# An antibody Fv against the sulfurtransferase subunit TusB

The binder covered a surface of bacterial TusB where an exposed strand near the C-terminus lies beside a hydrophobic patch formed by a helix and neighbouring residues. An acidic loop links the helix to the strand.

Target sequence: MAMLHIVNKSPFERVAFESCLNHASAGDSILMIEDAAVGAVKNTRFSESIEAALKDKSVYVLSGDLAARGLSEDRIITGVTAVDYAGFVDLTVDNDTTQSWL

Starting antibody: VH: QVQLVQSGAEVKKPGSSVKVSCKASGGNLRFSRISWVRQAPGQGLEWMGGILFLGNAGNYAQKFQGRVTITADESTSTAYMELSSLRSEDTAVYYCARHLQQESGDTIRTTNALGIWGQGTTVTVSS VL: QSALTQPASVSASPGQSITISCTGTSSDIGDLKYVSWYQQHPGKAPKLLIFDVSKRASGVSHRFSGSKSGNTASLTISGLQAEDEADYYCASRGKKGSIVFGTGTKVTVL

Here is the predicted structure of the unmutated complex.
């Protein structure tokens, strides 16, 4: 049964983002919202960790939170999917449980 | 800590709509999920739909699709359920319920179980 | 989504133990770990007793326990007391984040 992990804090400020990546199991989904959206950008020290997670997990970022921070979708890591609020709702109902990383 | 307080009883005519409010106090509502459950007189519990406050969009039981709208207002910590085209069979007690959350260190797990229930709102549909 | 099947009623004398069954399918009970149990006294809102098959909610007496075998979940009430006379509902996860309730069981304390 698959879990949705939600991370809302920047990986540059909190370890929760990296803890989430290490805790998630194969087949899980990871959604970056709010300040965590900055972690979805190419060419940071976290890019390799996200690229590794993409091998067996699904990784998403909320498109509204990218836009609110002046980040265009073409700057996100290849394989990370930008979703709108409708896609966010779908993730919450399509996964069996949700775990929020604060 | 967390409590849910619902709006008062309603008497409605067939064909009208009802909107029931559910005000939450305590706890972090941003990742909270609220479900709406009804119970007709002498009958069992029936899930109508739910909403995640953060997403502000509902999912609904097929039976109620097209007649029910569930919304949330994070600024007032209030969820709403509106049922339209009322019939006598919609006479029931309507409950809001908050999904149980388990906190562990810096994480919150939202379960499928309904941990906190409102007091219920009786809606009577009669001519 | 069909309701989960419960016996309509169960009765026993004070001090006895009872077990309420909740039968579904592999997709709602058998393969999942999300069964919950609720107690409802007349005129009151339901109260969560058990979640995730066997975990007691905060403040719930250790007389209540939950288990699952195959497509059947069970609630056991040991040391039956007069205040346990109520309606009991199981629930599990349905499709698209829905909640499927059982048909309900009236417990009578003789």
């Amino acid at each position: 049964m698959a879990m949705l992990h939600i991370v809302n804090k920047s990986p540059f400020e909190r370890v929760a983002f990296e803890s989430c990546l290490n805790h998630a199991s194969a087949g899980d989904s990871i959604l970056m919202i709010e300040d965590a959206a900055v972690g979805a950008v190419k060419n940071t020290r976290f890019s390799e960790s996200i690229e590794a997670a993409l091998k067996d997990k699904s990784v998403y970022v909320l498109s509204g939170d990218l836009a609110a921070r002046g980040l265009s979708e073409d700057r996100i890591i290849t394989g990370v999917t930008a979703v709108d609020y409708a896609g966010f709702v779908d993730l919450t109902v399509d996964n069996d449980t949700t775990q929020s990383w604060l | 800590q967390v409590q849910l307080v619902q709006s008062g009883a309603e008497v409605k005519k067939p064909g009208s709509s009802v909107k029931v409010s559910c005000k939450a106090s305590g706890g972090n509502l941003r990742f909270s999920r609220i479900s709406w459950v009804r119970q007709a007189p002498g009958q069992g519990l029936e899930w109508m739909g739910g909403i995640l406050f953060l997403g502000n969009a509902g999912n609904y039981a097929q039976k109620f699709q097209g007649r029910v709208t569930i919304t949330a207002d994070e600024s007032t910590s209030t969820a709403y359920m509106e049922l339209s085209s009322l019939r006598s069979e919609d006479t029931a007690v309507y409950y809001c319920a908050r999904h149980l959350q388990q906190e562990s260190g810096d994480t919150i797990r939202t379960t499928n179980a309904l941990g906190i229930w409102g007091q219920g709102t009786t809606v009577t549909v009669s001519s | 989504q069909s309701a989960l099947t419960q016996p309509a009623s169960v009765s026993a004398s004070p001090g006895q133990s009872i077990t309420i069954s909740c039968t579904g399918t592999s997709s709602d009970i058998g393969d999942l770990k999300y069964v919950s149990w609720y107690q409802q006294h007349p005129g009151k809102a339901p109260k969560l007793l058990i979640f995730d098959v066997s975990k007691r909610a905060s403040g719930v007496s250790h007389r209540f326990s939950g288990s699952k075998s195959g497509n059947t979940a069970s609630l056991t009430i040991s040391g039956l007391q007069a205040e346990d006379e109520a309606d009991y509902y199981c629930a599990s996860r349905g499709k698209k984040g829905s909640i499927v309730f059982g048909t309900g069981t009236k417990v009578t304390v003789l």

All structures and binding outcomes described here were computed, and none was measured. Residues are numbered sequentially along each chain.

Initially, CDR-H3 paired with the target strand between T98 and L102, CDR-H2 lay against target I33, F88, V89, T92 and V93, and the light chain met the loop around target D96. Each variant was compared with the parent sequence, the best design up to that point.

## Heavy-chain D106E/R109T/T111G

Heavy-chain D106 paired with the backbone of target L102, R109 grazed target T97 to Q99, and T111 had no steady contact. Predicted binding was improved, and this variant became the parent sequence. E106 kept the pairing, G111 brushed target T97, and T109 replaced heavy-chain T107 in hydrogen bonding to target Q99. Heavy-chain R33 also gained a bond to the target T92 backbone. A short polar side chain may suit position 109, although no change was isolated.

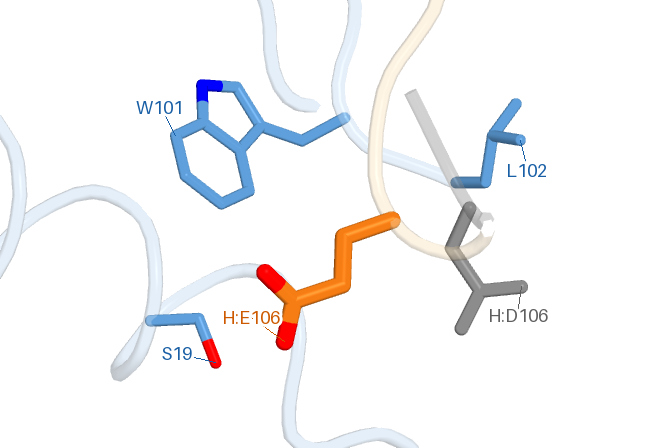
Heavy-chain D106E near target W101 and L102, with the old side chain gray, the new one orange and target residues blue. In every panel, a dashed line is a polar contact in that particular model; some don't hold up in repeat predictions, and the text doesn't count them.

## Heavy-chain F31G/T110N and light-chain R93M

Heavy-chain F31 packed against target S100 and L102, and T110 paired with target T98. Light-chain R93 bonded to the target V93 and N95 backbones and formed a salt bridge with D96. Predicted binding was reduced. G31 and M93 made no steady contact, N110 only grazed T98, and the binder shifted, probably because several anchors went together.

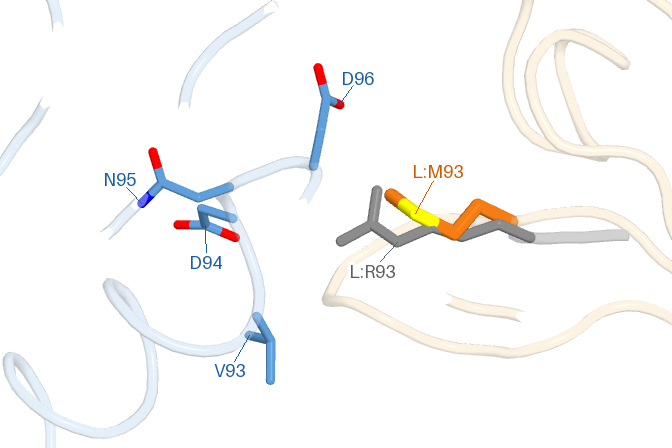
Light-chain R93M beside target V93 to D96.

## Heavy-chain L52G/N56I

Heavy-chain L52 rested on target T92, and N56 bonded through its backbone to target Y85. This pair reduced predicted binding. I56 packed against Y85 without that bond, G52 lost contact, and neighbouring heavy-chain L54 and A57 lost some packing. Removing the leucine may have loosened the loop.

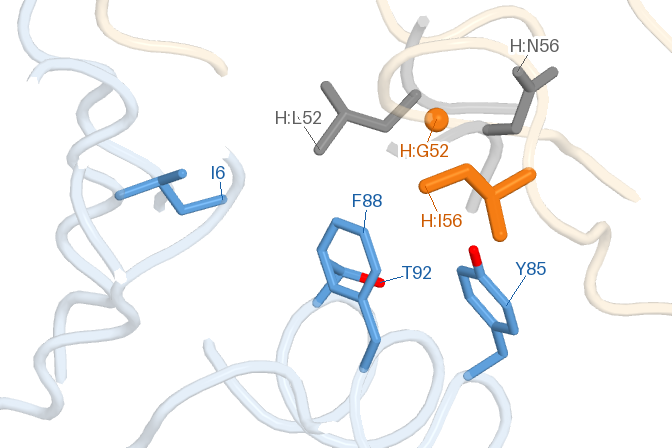
Heavy-chain L52G/N56I with target I6, Y85, F88 and T92.

## Heavy-chain L54H/A57M

Heavy-chain L54 packed against target I6 and I33, and A57 against target F88 and V89. Again, predicted binding was reduced. H54 touched I33 and F88, while M57 touched Y85 and V89. Polar histidine may suit this hydrophobic patch less well than leucine, or methionine may have been too bulky.

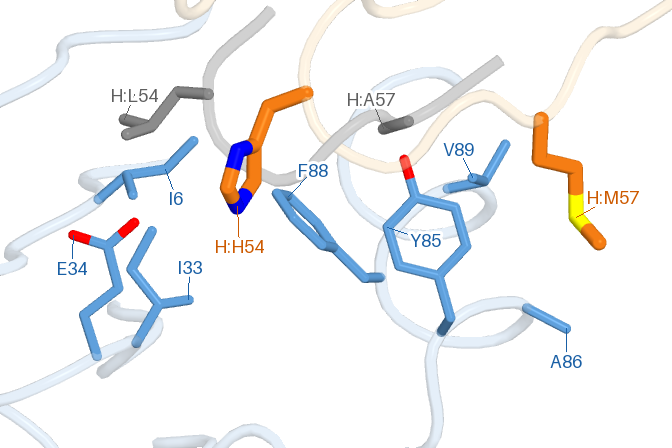
Heavy-chain L54H/A57M among target I6, I33, Y85, F88 and V89.

## Heavy-chain G111S and light-chain Y34K

Heavy-chain G111 brushed target T97, while light-chain Y34 packed against target M1 and D96 and hydrogen bonded to the latter. The variant had reduced predicted binding. S111 merely grazed D96 and K34 grazed T97, and some heavy-chain packing was lost. Lysine formed no salt bridge with the aspartate, suggesting that a ring was more useful here than a charge.

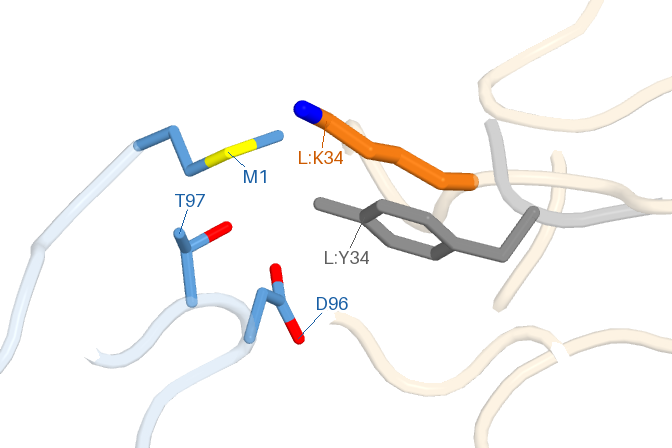
Light-chain Y34K near target M1, D96 and T97.

## Heavy-chain N59A/T110D and light-chain Y34M

Heavy-chain N59 lay against target V93, T110 paired with target T98, and light-chain Y34 covered target M1 and D96. Predicted binding was reduced. D110 kept the backbone pairing, but A59 and M34 made only glancing contact, and heavy-chain F31 and L54 lost packing. The thinner interface offered a likely explanation.

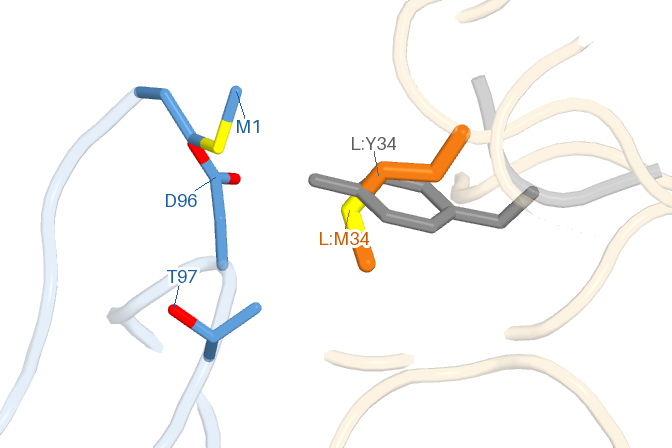
Light-chain Y34M with target M1, D96 and T97.

## Heavy-chain F31Y/N59D/G111A

Heavy-chain F31 packed against target S100 and L102, N59 met target V93, and G111 brushed target T97. Together, the changes reduced predicted binding. Y31 kept its packing and added a hydrogen bond to target K9, D59 stayed on V93, and A111 lost contact. Heavy-chain L52 also left target T92, and light-chain Y34 lost its bond to target D96. These losses, or a charge against valine, may have outweighed the new bond.

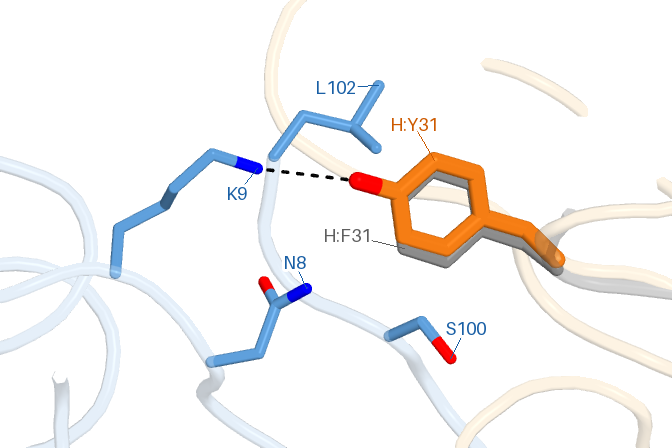
Heavy-chain F31Y near target K9, S100 and L102.

## Heavy-chain N56S/T110V and light-chain Y34F

The backbones of heavy-chain N56 and T110 bonded to target Y85 and T98, respectively, and the light-chain Y34 hydroxyl bonded to target D96. Predicted binding was improved, making this the new parent sequence. S56 only grazed Y85, V110 kept the pairing, and F34 packed against target M1 and D96 without a hydrogen bond. The contacts did not explain the gain, though valine's preference for strands may have helped.

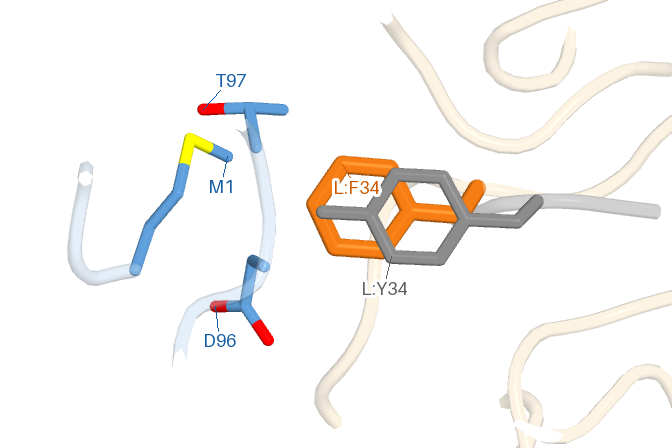
Light-chain Y34F beside target M1 and D96.

## Heavy-chain G58S/V110N

Heavy-chain G58 brushed target V89, and V110 paired with target T98. The outcome was reduced predicted binding. Contacts hardly changed: S58 grazed target Y85 and V89, and N110 kept the pairing. Asparagine favors strands less than valine does, which could have contributed.

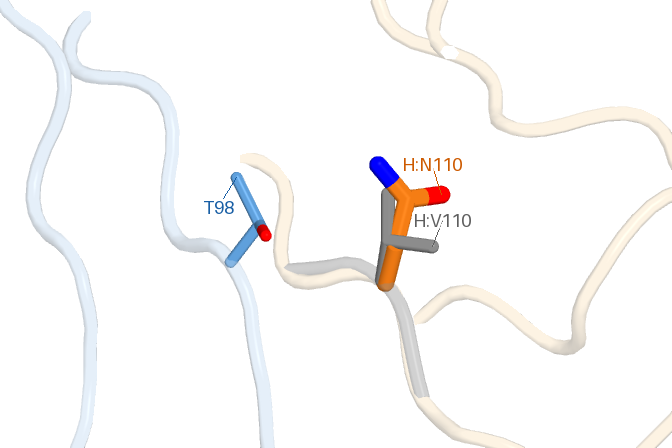
Heavy-chain V110N opposite target T98.

## Heavy-chain S56W/T107Q/V110T

Heavy-chain S56 grazed target Y85, T107 packed against target Q99 and W101, and V110 paired with target T98. Predicted binding was greatly reduced. W56 packed against Y85, T110 kept the pairing, and Q107 stayed on W101 while taking over the Q99 hydrogen bond from heavy-chain T109. These contacts did not account for so large a loss.

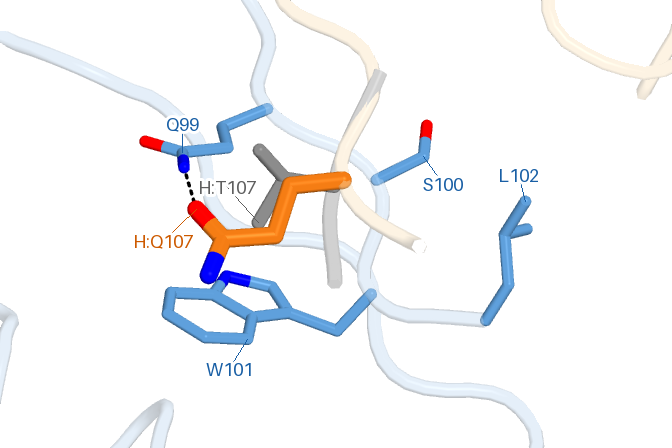
Heavy-chain T107Q beside target Q99 and W101.

## Heavy-chain R30H/L52N

Heavy-chain R30 formed a salt bridge with target E34, and L52 rested on target T92. With both replaced, predicted binding was reduced. H30 merely brushed target N8, while N52 stayed on T92. Losing the charge pair was a plausible cause, as was the greater polarity at position 52.

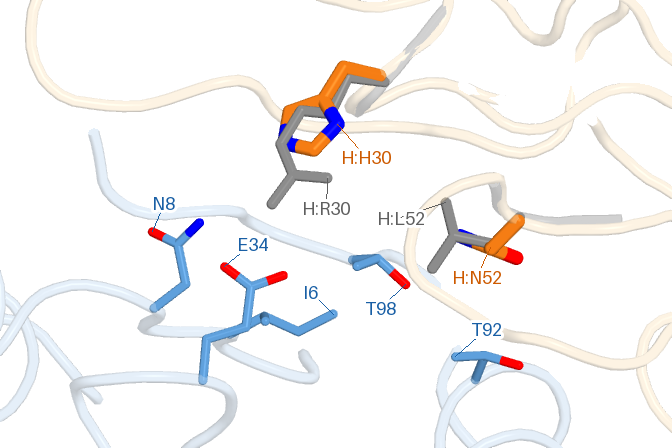
Heavy-chain R30H/L52N with target N8, E34 and T92.

## Heavy-chain F31K and light-chain F34M/R93H

Heavy-chain F31 lay against target S100 and L102, light-chain F34 covered target M1 and D96, and light-chain R93 held the target loop from V93 to D96. Predicted binding was reduced. K31 kept the packing and bonded to target N8 and the W101 backbone, but M34 lost M1 and H93 only grazed V93. The heavy-chain R30 salt bridge and other bonds to the target loop also disappeared, probably outweighing the gains.

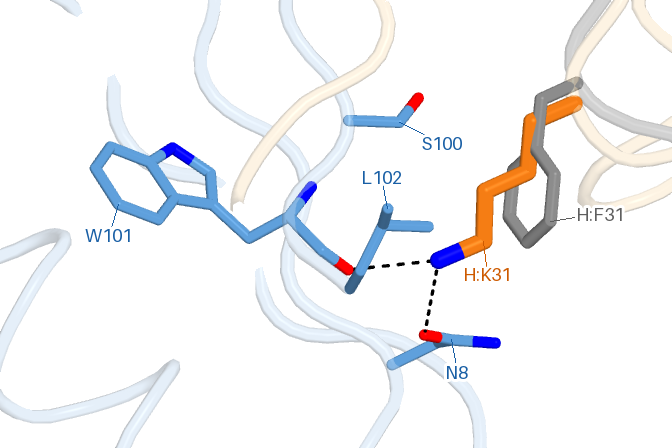
Heavy-chain F31K among target N8, S100, W101 and L102.

## Heavy-chain G55Y/G58A

Heavy-chain G55 made glancing contact with target Y85 and F88, as did G58 with target V89. These changes improved predicted binding and were carried into the parent sequence. Y55 packed against target I33, L62 and F88, hydrogen bonded to target D65, and bonded through its backbone to Y85. Heavy-chain L54 and A57 also settled against F88, while A58 still only brushed V89. The ring probably filled a hydrophobic space that glycine had left empty, although it was not tested alone.

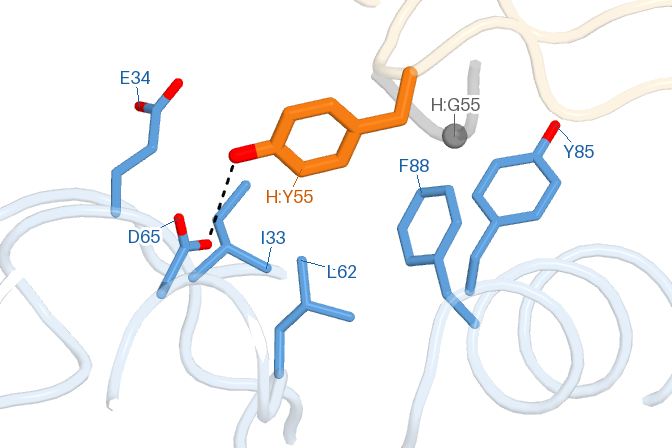
Heavy-chain G55Y among target I33, L62, D65, Y85 and F88.

## Heavy-chain G105I/T109V and light-chain D31N

Heavy-chain G105 grazed target L102, T109 bonded to target Q99, and light-chain D31 had no steady contact. Predicted binding was essentially unchanged, and the parent sequence was retained. I105 and N31 remained peripheral, while V109 packed against Q99. Valine's similar shape may have made up for the lost hydrogen bond.

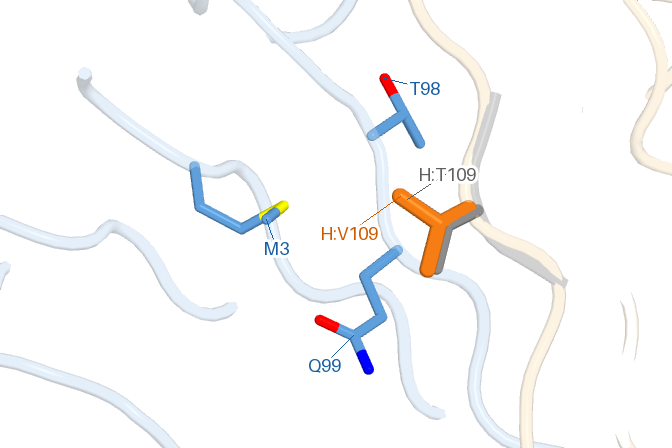
Heavy-chain T109V near target M3, T98 and Q99.

## Heavy-chain Y55H/I108H and light-chain R93N

Heavy-chain Y55 filled the space beside target I33, L62 and F88, I108 packed against target L102, and light-chain R93 held target D96 and the nearby backbone. A large reduction in predicted binding followed. H55 lost I33, L62 and the bond to target D65. H108 kept its pairing with target S100 but left L102, and N93 made only a hydrogen bond to D96. Weakening both hydrophobic sites probably contributed.

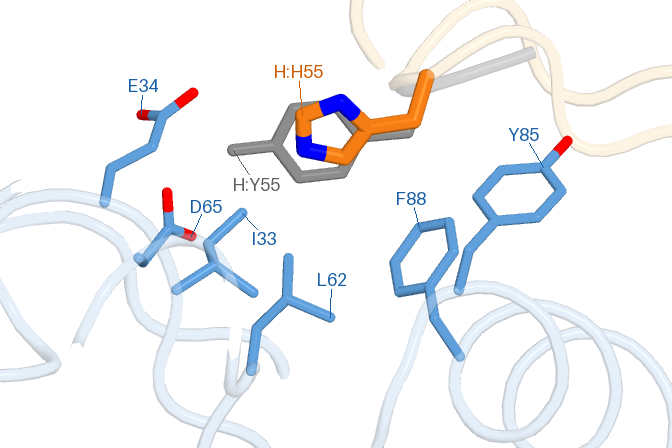
Heavy-chain Y55H with target I33, L62, D65 and F88.

## Heavy-chain R33I/V110T

Heavy-chain R33 bonded to the target T92 backbone, and V110 paired with target T98. Predicted binding was reduced. T110 preserved the pairing, but the new I33 made no steady contact. Isoleucine lacks arginine's reach and hydrogen-bond donors, though losing valine may also have mattered.

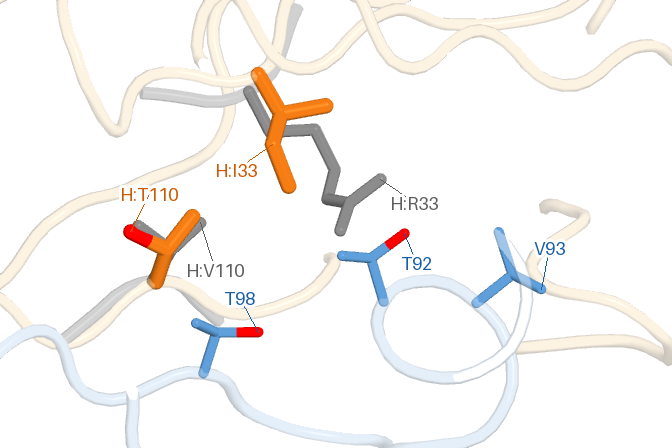
Heavy-chain R33I/V110T near target T92, V93 and T98.

## Heavy-chain Y55D/S56Y/A57Y

Heavy-chain Y55 packed against target I33, L62 and F88, the S56 backbone now bonded to target Y85, and A57 lay against target F88 and V89. This variant greatly reduced predicted binding. D55 kept F88 and bonded to target T92 but lost I33, L62 and D65. Y56 only grazed Y85, and Y57 lay on target V89 and V93, the latter vacated by heavy-chain N59. A carboxylate probably suited the hydrophobic space poorly, and the added rings may have crowded the loop.

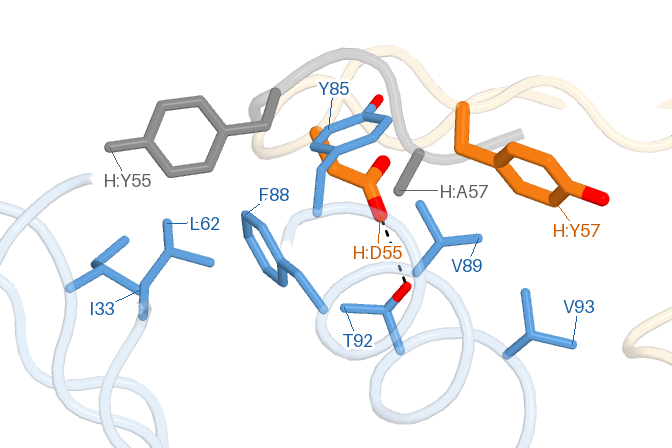
Heavy-chain Y55D/A57Y with target I33, L62, F88, V89, T92 and V93.

## Heavy-chain Y55F and light-chain R93Q

Heavy-chain Y55 combined ring packing with a bond to target D65, and light-chain R93 formed its salt bridge with target D96. Predicted binding was about the same, so the parent sequence stayed. F55 lost the D65 bond but kept the packing and also touched target E34. Q93 packed against D96 and hydrogen bonded to it. Neither the hydroxyl nor the salt bridge appeared essential in this combination.

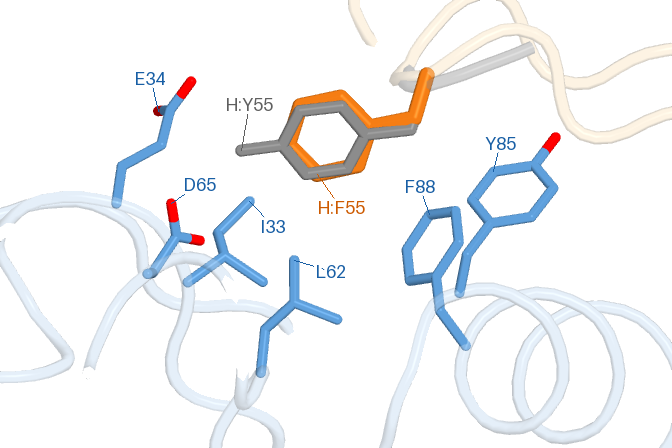
Heavy-chain Y55F among target I33, E34, L62, D65 and F88.

## What TusB asks of a binder

The best design carried heavy-chain G55Y/N56S/G58A/D106E/R109T/T110V/T111G and light-chain Y34F. Its predicted binding was greatly improved over the start, and its interface was modelled with confidence.

Final antibody: VH: QVQLVQSGAEVKKPGSSVKVSCKASGGNLRFSRISWVRQAPGQGLEWMGGILFLYSAANYAQKFQGRVTITADESTSTAYMELSSLRSEDTAVYYCARHLQQESGETITVGNALGIWGQGTTVTVSS VL: QSALTQPASVSASPGQSITISCTGTSSDIGDLKFVSWYQQHPGKAPKLLIFDVSKRASGVSHRFSGSKSGNTASLTISGLQAEDEADYYCASRGKKGSIVFGTGTKVTVL

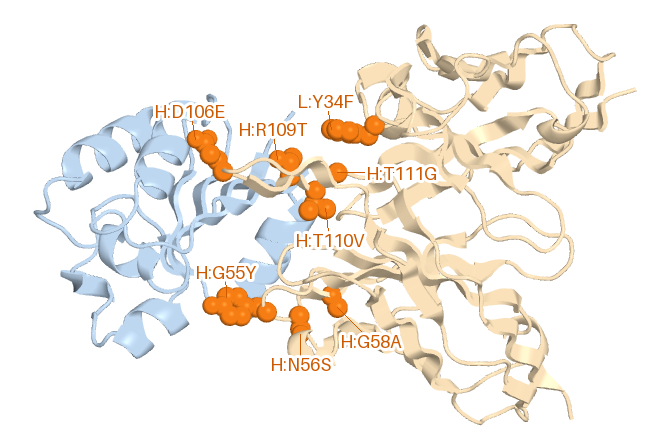
The final complex, with the target pale blue, the binder pale orange and side chains that differ from the start as orange spheres.

Because changes came in groups, preferences at single positions remain inferences. On the hydrophobic patch, the predictions favor tyrosine or phenylalanine at heavy-chain 55 against target I33, L62 and F88, supported by heavy-chain L52, L54 and a small A57. Along the target strand, they favor backbone pairing by heavy-chain 106, 108 and 110, with β-branched side chains from 107 to 110 and heavy-chain F31 over target L102.

Around the rim, they favor heavy-chain R30 opposite target E34, heavy-chain R33 reaching the target T92 backbone, and an aromatic ring at light-chain 34 over target M1 and D96. Light-chain 93 appears to need a long polar side chain, arginine or glutamine, against target D96. The predictions argue against histidine or aspartate in the hydrophobic sites, bulky residues at heavy-chain 56 and 57, and trading established packing for an extra hydrogen bond.